# Fitting a nanobody to a CdiI immunity protein

The target is a CdiI immunity protein domain-containing protein from Methylocaldum, possibly just one domain of it.

Target sequence: MMSSFPHLDSFIHIYFGQDFDLIADNMEDLVADFARSSSPDDIRALRADIARFFQQADVESAFKQVYENDIDPHAWHHTADSFLRRVDFLLSNNNP

Starting nanobody, 119 residues: QVQLVESGGGLVQAGGSLRLSCAASGYTDSIFVTGWYRQAPGKERELVAGITLALNLKYYADSVKGRFTISRDNAKNTVYLQMNSLKPEDTAVYYCAARVAGYGGSSYWGQGTQVTVSS

The predicted pose of the binder on its target:
Amino acid sequence: MMSSFPHLDSFIHIYFGQDFDLIADNMEDLVADFARSSSPDDIRALRADIARFFQQADVESAFKQVYENDIDPHAWHHTADSFLRRVDFLLSNNNP
Amino acid sequence: QVQLVESGGGLVQAGGSLRLSCAASGYTDSIFVTGWYRQAPGKERELVAGITLALNLKYYADSVKGRFTISRDNAKNTVYLQMNSLKPEDTAVYYCAARVAGYGGSSYWGQGTQVTVSS
């Protein structure tokens, strides 16, 4: 069965899988790197996945359940909510 | 499909240097991140260094900072790991891995190259 959030899954897998502490402290650069290699349609799809993710009743629990083996947003001084909002904001600035 | 082939491993004295190569072929435009991992006998595989394709953002494990340098040659679809000031604890099989875009994401791995550092 396909993932409910395939574009968000891919983004997190690419940049945060396995060794989270090795990803730079500069989320702006990570999103810019993704956007540079992605089509506008792929960026819109990622943003749509983020928007659908926020439709869940408990975003924090849902994020932990799906991504706990890839990323702990607390290590970046974020909640899941603020992490996803930050990524979405940066995507809007890289593909307006 | 992406295929990765490592080369450049071998036996070297402590304090010496080696350069590993990871040559990519196939659908290489789908690669977003390439990383070098290592696994010593009886230990878990660990990320050593990584590089992103578009902006060349680089990552290093604390144990190798200042000694190892990751780089890439885009024209050859090849990522390099320059390993200087080698120590016996760097002895391991070194693997390159590529993280590719797609539904859910995918990783592709090379077969590994042995690095042995003798004291």

Every structure and binding outcome here is predicted, not measured. Numbering is sequential along each chain, not by an antibody scheme.

In the starting design, CDR1 rests on target Ile14, Tyr15, Phe34 and Ser37. CDR2 hydrogen-bonds to target Asp33, while CDR3 runs along the target from Pro6 to Gly17. Each round modifies the best design so far, the current lead, and is compared with it.

## Round 1: R99I and G105E

Problem. In CDR3, binder Arg99 lies against target Ile14 and Gly17, and Gly105 grazes target Ser10 and His13. What do R99I and G105E do?

Solution. Predicted binding is weaker, so both are dropped. Ile99 meets target Ile14, Gln18 and Phe20, but Glu105 finds no steady partner. Backbone hydrogen bonds to target Pro6 and Ser10 vanish, suggesting a displaced loop.

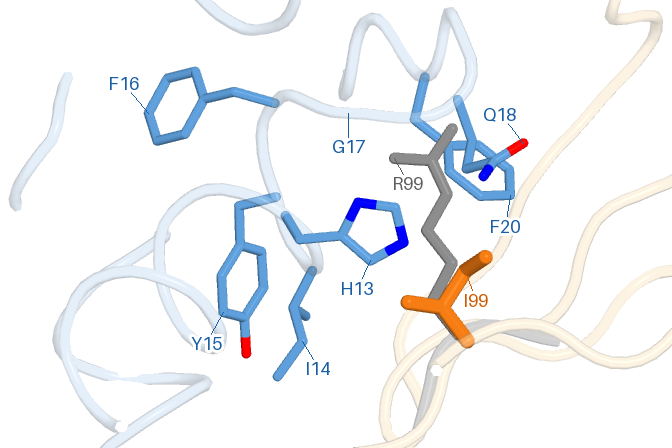
R99I near target Ile14, Gln18 and Phe20, with the old side chain gray, the new one orange and target residues blue. The close-ups each come from a single predicted structure, whose polar contacts are dashed; the text goes by what most predictions agree on, which may be fewer bonds.

## Round 2: Y59F and R99G

Problem. Binder Tyr59 in CDR2 touches target Leu22 and Ile23, while Arg99 touches target Ile14 and Gly17. How do Y59F and R99G fare?

Solution. The pair is predicted to be deleterious and is discarded. Phe59 finds hydrophobic company in target Phe20, Ile23 and Leu30, but Gly99 only skims Ile14. Losing arginine's long side chain may outweigh any gain.

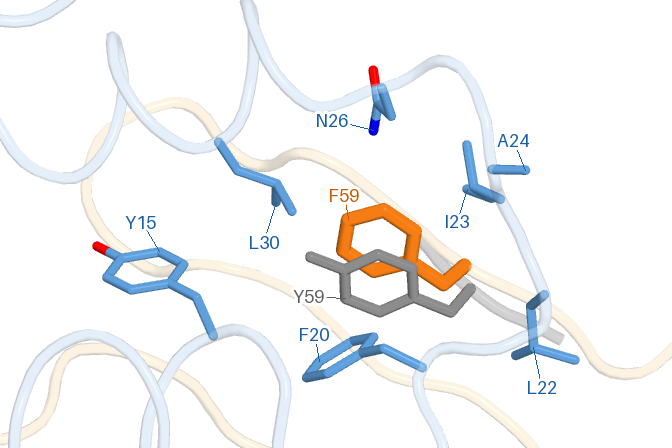
Y59F with target Phe20, Leu22, Ile23 and Leu30.

## Round 3: R99K and G104D

Problem. Binder Arg99 contacts target Ile14 and Gly17, and Gly104 forms a backbone hydrogen bond with target Pro6. What follows from R99K and G104D?

Solution. The result is computed to be unfavorable, and the current lead stands. Lys99 retains only target Ile14, and Asp104 loses the bond. Aspartate may resist a backbone shape that glycine allows.

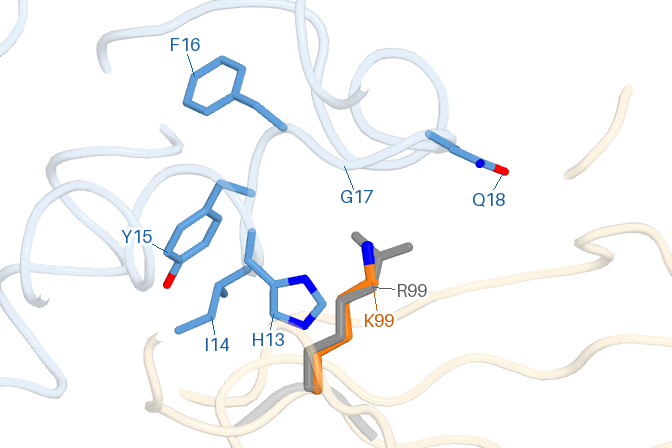
R99K beside target Ile14 and Gly17.

## Round 4: A54G and G105P

Problem. Binder Ala54 in CDR2 touches target Asp33 and Arg36, its backbone bonding to Asp33. Gly105 brushes target Ser10 and His13. What is the effect of A54G and G105P?

Solution. Predicted binding is stronger, and both replacements enter the current lead. Gly54 keeps the backbone bond, Pro105 has no steady contact, and CDR3 loses contacts with target Pro6 and His13. This does not explain the gain, though proline may stiffen the loop.

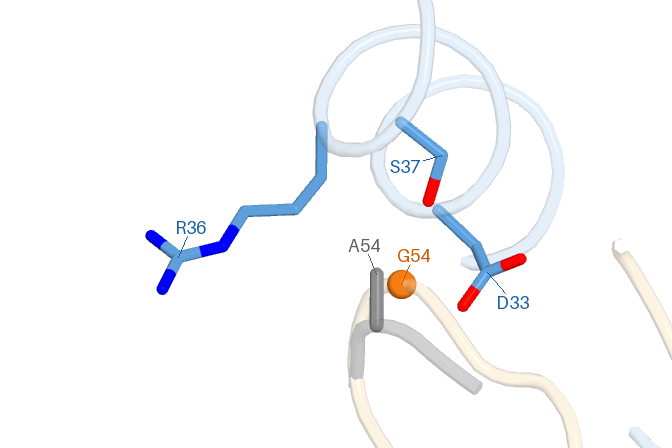
A54G with target Asp33, Arg36 and Ser37.

## Round 5: R99S and A101F

Problem. Binder Arg99 now contacts target Ile14, Gly17 and Phe20 and bonds to the Gln18 backbone. Ala101 in CDR3 just reaches target Ser10 and Ile14. What happens with R99S and A101F?

Solution. This combination is predicted to be beneficial and becomes the current lead. Ser99 makes little contact, but Phe101 settles among target His7, Ser10, Phe11, Ile14, Phe34 and Asp42. The ring probably fills a largely hydrophobic pocket that alanine left empty.

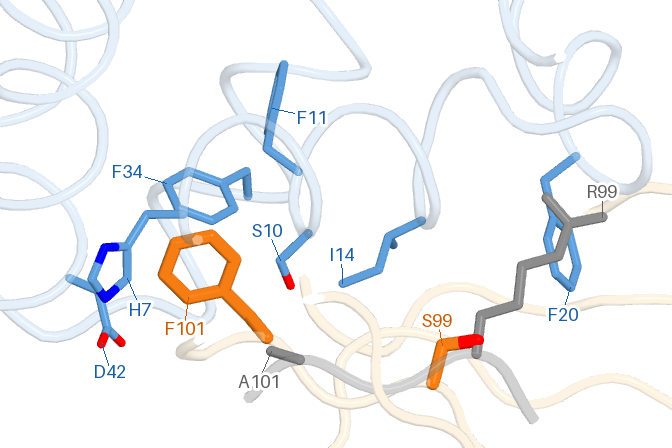
A101F and R99S with target His7, Phe11, Ile14, Phe20 and Phe34.

## Round 6: G35I, L55F, S99W and F101I

Problem. Binder Gly35 in CDR1 and Ser99 both graze target Phe20, with Ser99 also near Ile14. Leu55 in CDR2 touches target Ala32, Asp33 and Arg36, and Phe101 occupies the pocket. How do G35I, L55F, S99W and F101I perform?

Solution. Predicted binding is much weaker, and none is kept. Ile35 brushes target Asp19, Phe55 preserves leucine's contacts, and Trp99 meets target His13 and Ile14. Ile101 reaches only target Ile14 and Phe34, so an underfilled pocket is one plausible cause.

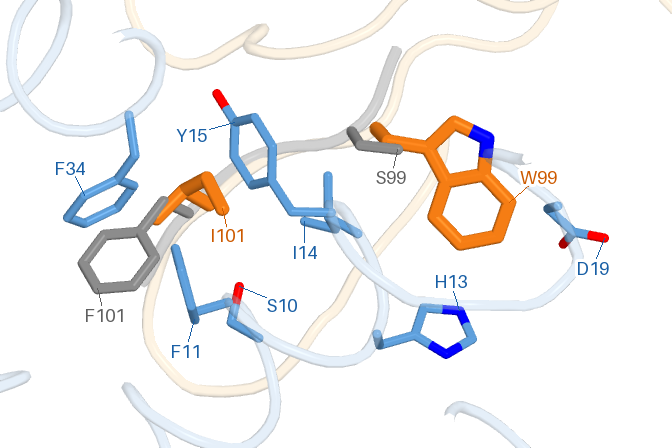
F101I and S99W with target Phe11, His13, Ile14 and Phe34.

## Round 7: F32I and F101L

Problem. Binder Phe32 in CDR1 spans target Ile14, Tyr15, Phe34, Ser37 and Ser38, next to Phe101 in the pocket. What comes of F32I and F101L?

Solution. The pair is computed to be highly unfavorable and is rejected. Ile32 holds only target Ile14 and Tyr15, and Leu101 only Phe34 and Asp42. These shorter side chains probably leave neighboring surfaces uncovered.

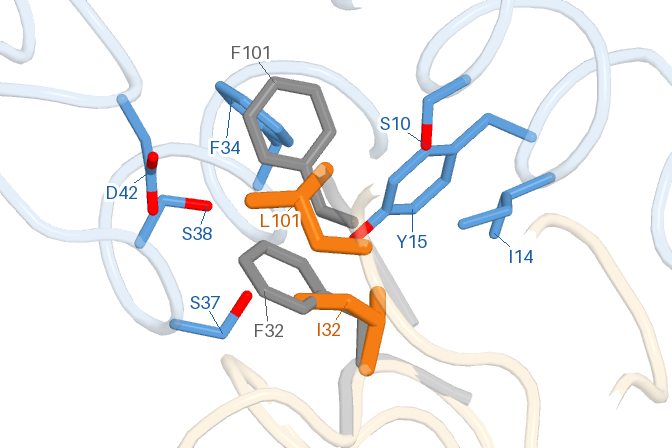
F101L and F32I with target Ile14, Tyr15, Phe34 and Asp42.

## Round 8: F101R and P105S

Problem. The pocket around binder Phe101 includes acidic target Asp42, and Pro105 now rests on target Asp9 and His13. What do F101R and P105S bring?

Solution. Weaker predicted binding leaves the current lead unchanged. Arg101 forms a salt bridge with target Asp42 and a hydrogen bond with Ser38, but abandons the hydrophobic walls. Ser105 only grazes target His13. The polar gains apparently cannot repay the lost packing.

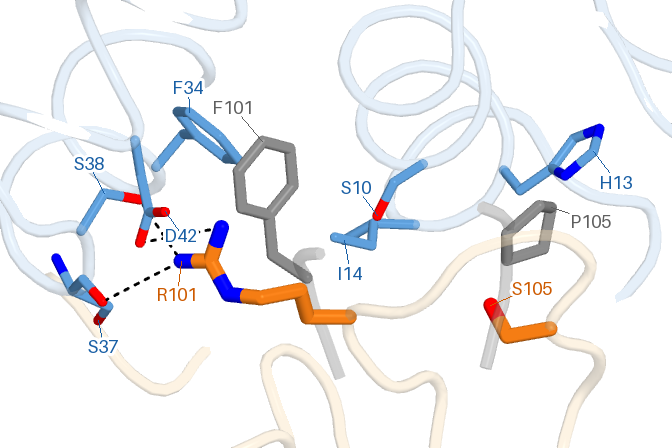
F101R and P105S with target His13, Ser38 and Asp42.

## Round 9: F32K and V33I

Problem. In CDR1, binder Phe32 covers target Ile14, Tyr15, Phe34, Ser37 and Ser38, while Val33 touches target Ile14 and Phe20. How do F32K and V33I compare?

Solution. They are computed to be favorable and are carried forward. Lys32 still lies along target Ile14, Tyr15 and Phe34, and adds hydrogen bonds to Ser37 and Ser38. Ile33 extends to target Tyr15. Lysine's hydrocarbon stem and polar tip seem suited to this mixed surface, though either replacement could account for the gain.

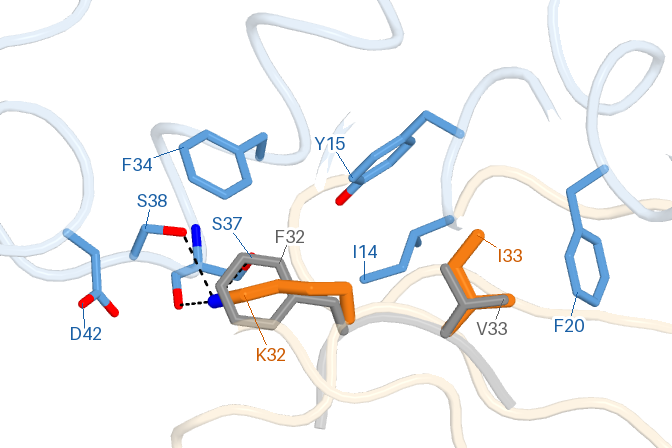
F32K and V33I with target Ile14, Tyr15, Ser37 and Ser38.

## Round 10: L57H and F101M

Problem. Binder Leu57 in CDR2 contacts target Ile23, Asp29 and Asp33, and Phe101 sits between target His7, Phe11 and Phe34. What results from L57H and F101M?

Solution. Predicted binding is weaker, so neither stays. His57 trades target Asp29 for Ala24, and Met101 reaches most of the pocket. Contacts alone say little here, but flexible methionine may fit less snugly than a flat ring.

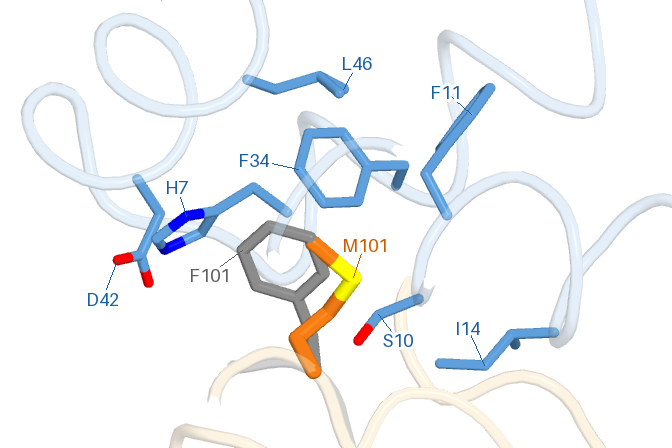
F101M among target His7, Phe11, Ile14 and Phe34.

## Round 11: S99R and S107E

Problem. Binder Ser99 touches target Ile14, while Ser107 in CDR3 has no steady partner. What is the outcome of S99R and S107E?

Solution. The pair is predicted to be neutral and is not adopted. Arg99 bonds to the backbone of target His13, Ile14 and Gln18, lies against Phe20 and forms a salt bridge with Asp19. Glu107 skims target His13. Burying charge has a cost, which may offset these bonds, or Glu107 may cancel a gain.

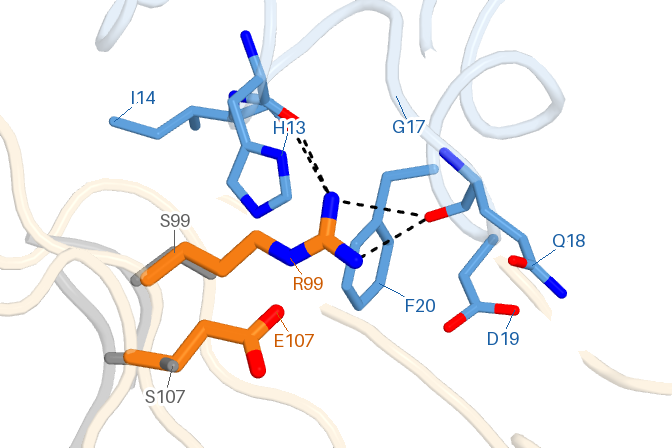
S99R and S107E with target His13, Ile14, Gln18 and Asp19.

## Round 12: K58T, F101L, G102S and Y103P

Problem. Binder Lys58 in CDR2 grazes target Ile23. In CDR3, Phe101 fills the pocket, Gly102 bonds through its backbone to target Ser10, and Tyr103 touches target Pro6. What do K58T, F101L, G102S and Y103P do?

Solution. The set is predicted to be deleterious and is dropped. Thr58 and Ser102 preserve the old contacts, while Pro103 largely leaves target Pro6. Leu101 touches only target Ile14 and Phe34, again suggesting poor pocket filling.

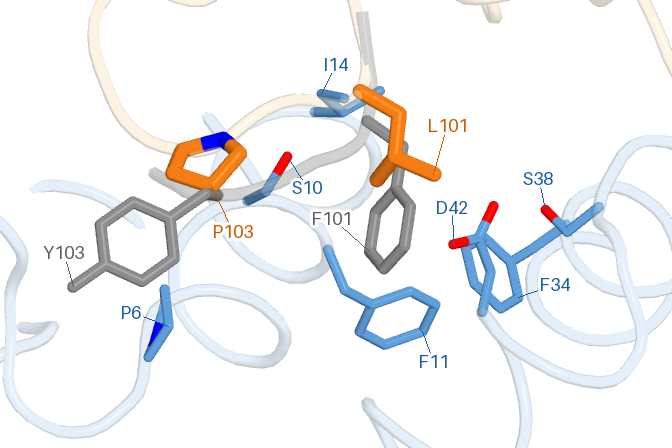
F101L and Y103P with target Pro6, Ile14 and Phe34.

## Round 13: K58I and F101V

Problem. Binder Lys58 brushes target Ile23, and Phe101 reaches in to target His7 and Phe11. How do K58I and F101V turn out?

Solution. They are computed to be unfavorable, and the current lead holds. Ile58 remains peripheral, Val101 touches only target Ile14, and binder Gly102 loses its bond to target Ser10. Valine is probably too short to anchor the loop.

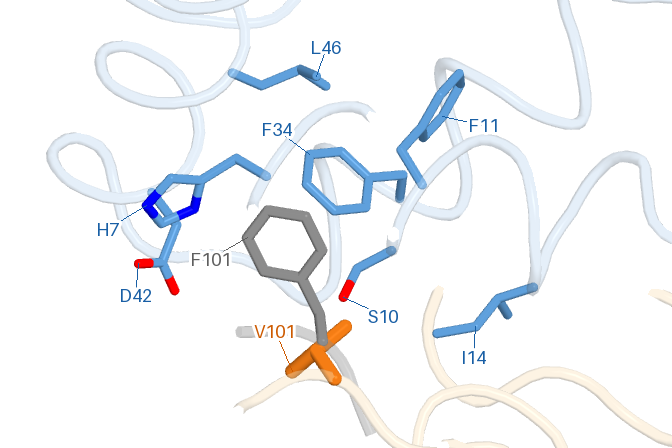
F101V with target His7, Phe11, Ile14 and Phe34.

## Round 14: L57I and K58V

Problem. Binder Leu57 meets target Ile23, Asp29 and Asp33, with Lys58 at the fringe of Ile23. What is the effect of L57I and K58V?

Solution. Predicted binding is about the same, and neither is retained. Ile57 keeps target Ile23 and Asp29, while Val58 stays marginal. This edge appears tolerant of modest changes.

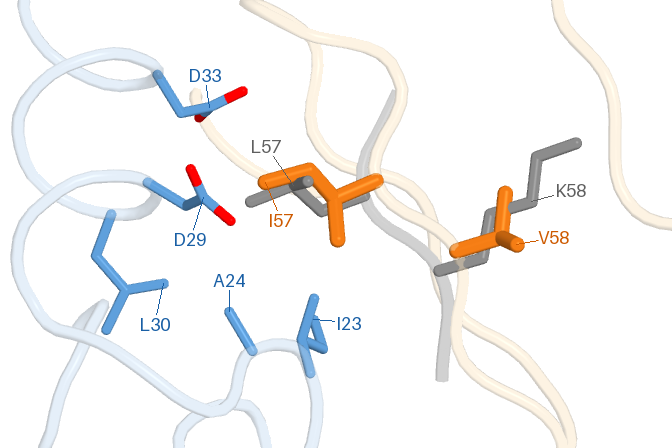
L57I and K58V near target Ile23, Asp29 and Asp33.

## Round 15: L55R and Y103H

Problem. Binder Leu55 touches target Ala32 and Asp33, with a backbone bond to Asp33, and Tyr103 rests on target Pro6. What follows from L55R and Y103H?

Solution. The change is predicted to be neutral, so the current lead remains. Arg55 keeps the bond and adds a salt bridge to target Asp29 and contact with Arg36, while His103 loosens from target Pro6. The effects may cancel, or water may compete with the salt bridge.

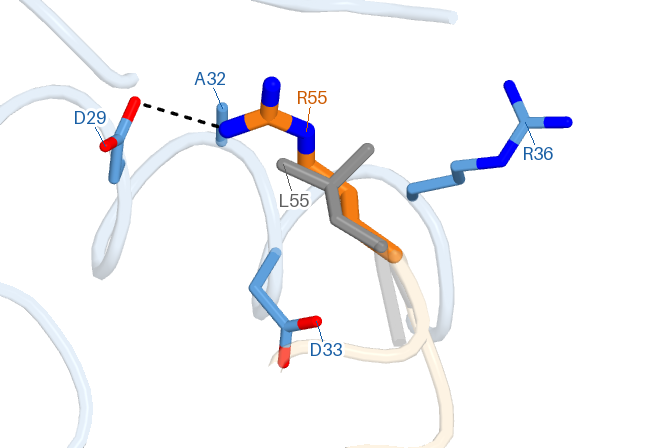
L55R with target Asp29, Ala32, Asp33 and Arg36.

## Round 16: L53E, S99R, V100T and Y103D

Problem. Binder Leu53 in CDR2 grazes target Asp33 and Ser37. In CDR3, Ser99 touches target Ile14, Val100 skims Ser10 and Ile14, and Tyr103 contacts Pro6. How do L53E, S99R, V100T and Y103D fare?

Solution. Predicted binding is stronger, and all are kept. Arg99 makes the same contacts as in round 11, and the Thr100 backbone bonds to target Ser10. Glu53 and Asp103 make only light contact. The added bonds may help, but arginine's earlier neutral showing cautions against crediting it alone.

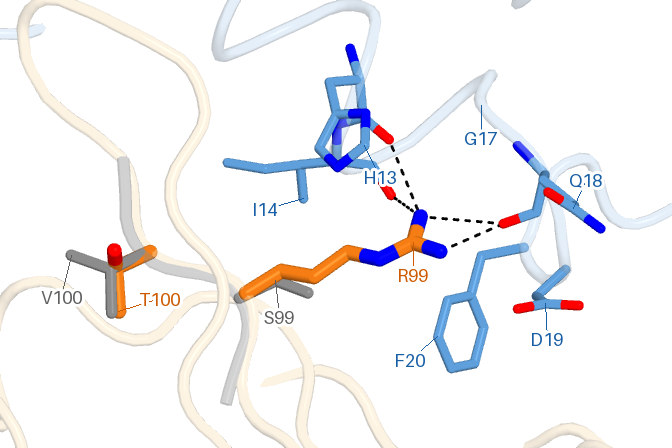
S99R and V100T with target His13, Ile14, Gln18, Asp19 and Phe20.

## The final design

Round 16 gives the best design overall, with a confidently modelled interface and far stronger predicted binding than the start. It carries F32K, V33I, L53E, A54G, V100T, A101F, Y103D and G105P, with arginine restored at 99.

Final sequence: QVQLVESGGGLVQAGGSLRLSCAASGYTDSIKITGWYRQAPGKERELVAGITEGLNLKYYADSVKGRFTISRDNAKNTVYLQMNSLKPEDTAVYYCAARTFGDGPSSYWGQGTQVTVSS

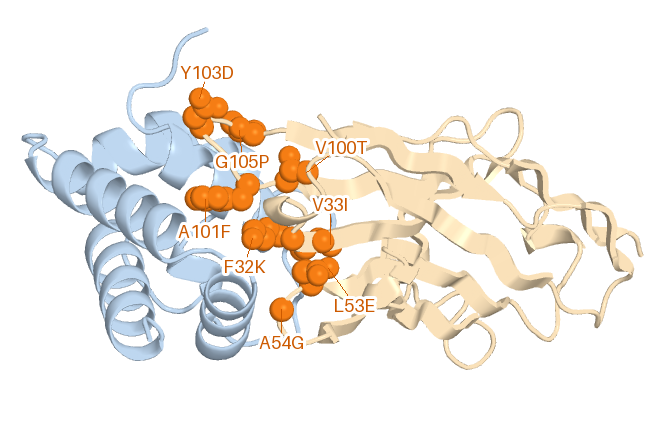
The whole final complex, with the target pale blue, the binder pale orange and side chains that differ from the start as orange spheres.

## What this target wants

The predictions favor phenylalanine at binder position 101, in the pocket lined by target His7, Phe11, Ile14 and Phe34. Every design that exchanged it for isoleucine, leucine, valine, methionine or arginine had weaker predicted binding, although each carried other replacements too.

Nearby, they favor a long, polar-tipped Lys32 reaching target Ser37 and Ser38, with hydrophobic Ile33 against target Tyr15 and Phe20. Arg99 suits target Asp19 and the adjacent backbone, though serine is tolerated alongside Phe101. Binder Thr52, Gly54 and Leu55 hydrogen-bond to target Asp33, the backbones of Thr100 and Gly102 hold target Ser10, and framework Tyr37 and Leu47 meet target Asp19.

The predictions argue against trading pocket packing for a salt bridge, or shortening positions 32 and 101 together. Binder positions 55, 57 and 58 tolerate some variation but show no predicted gain from it.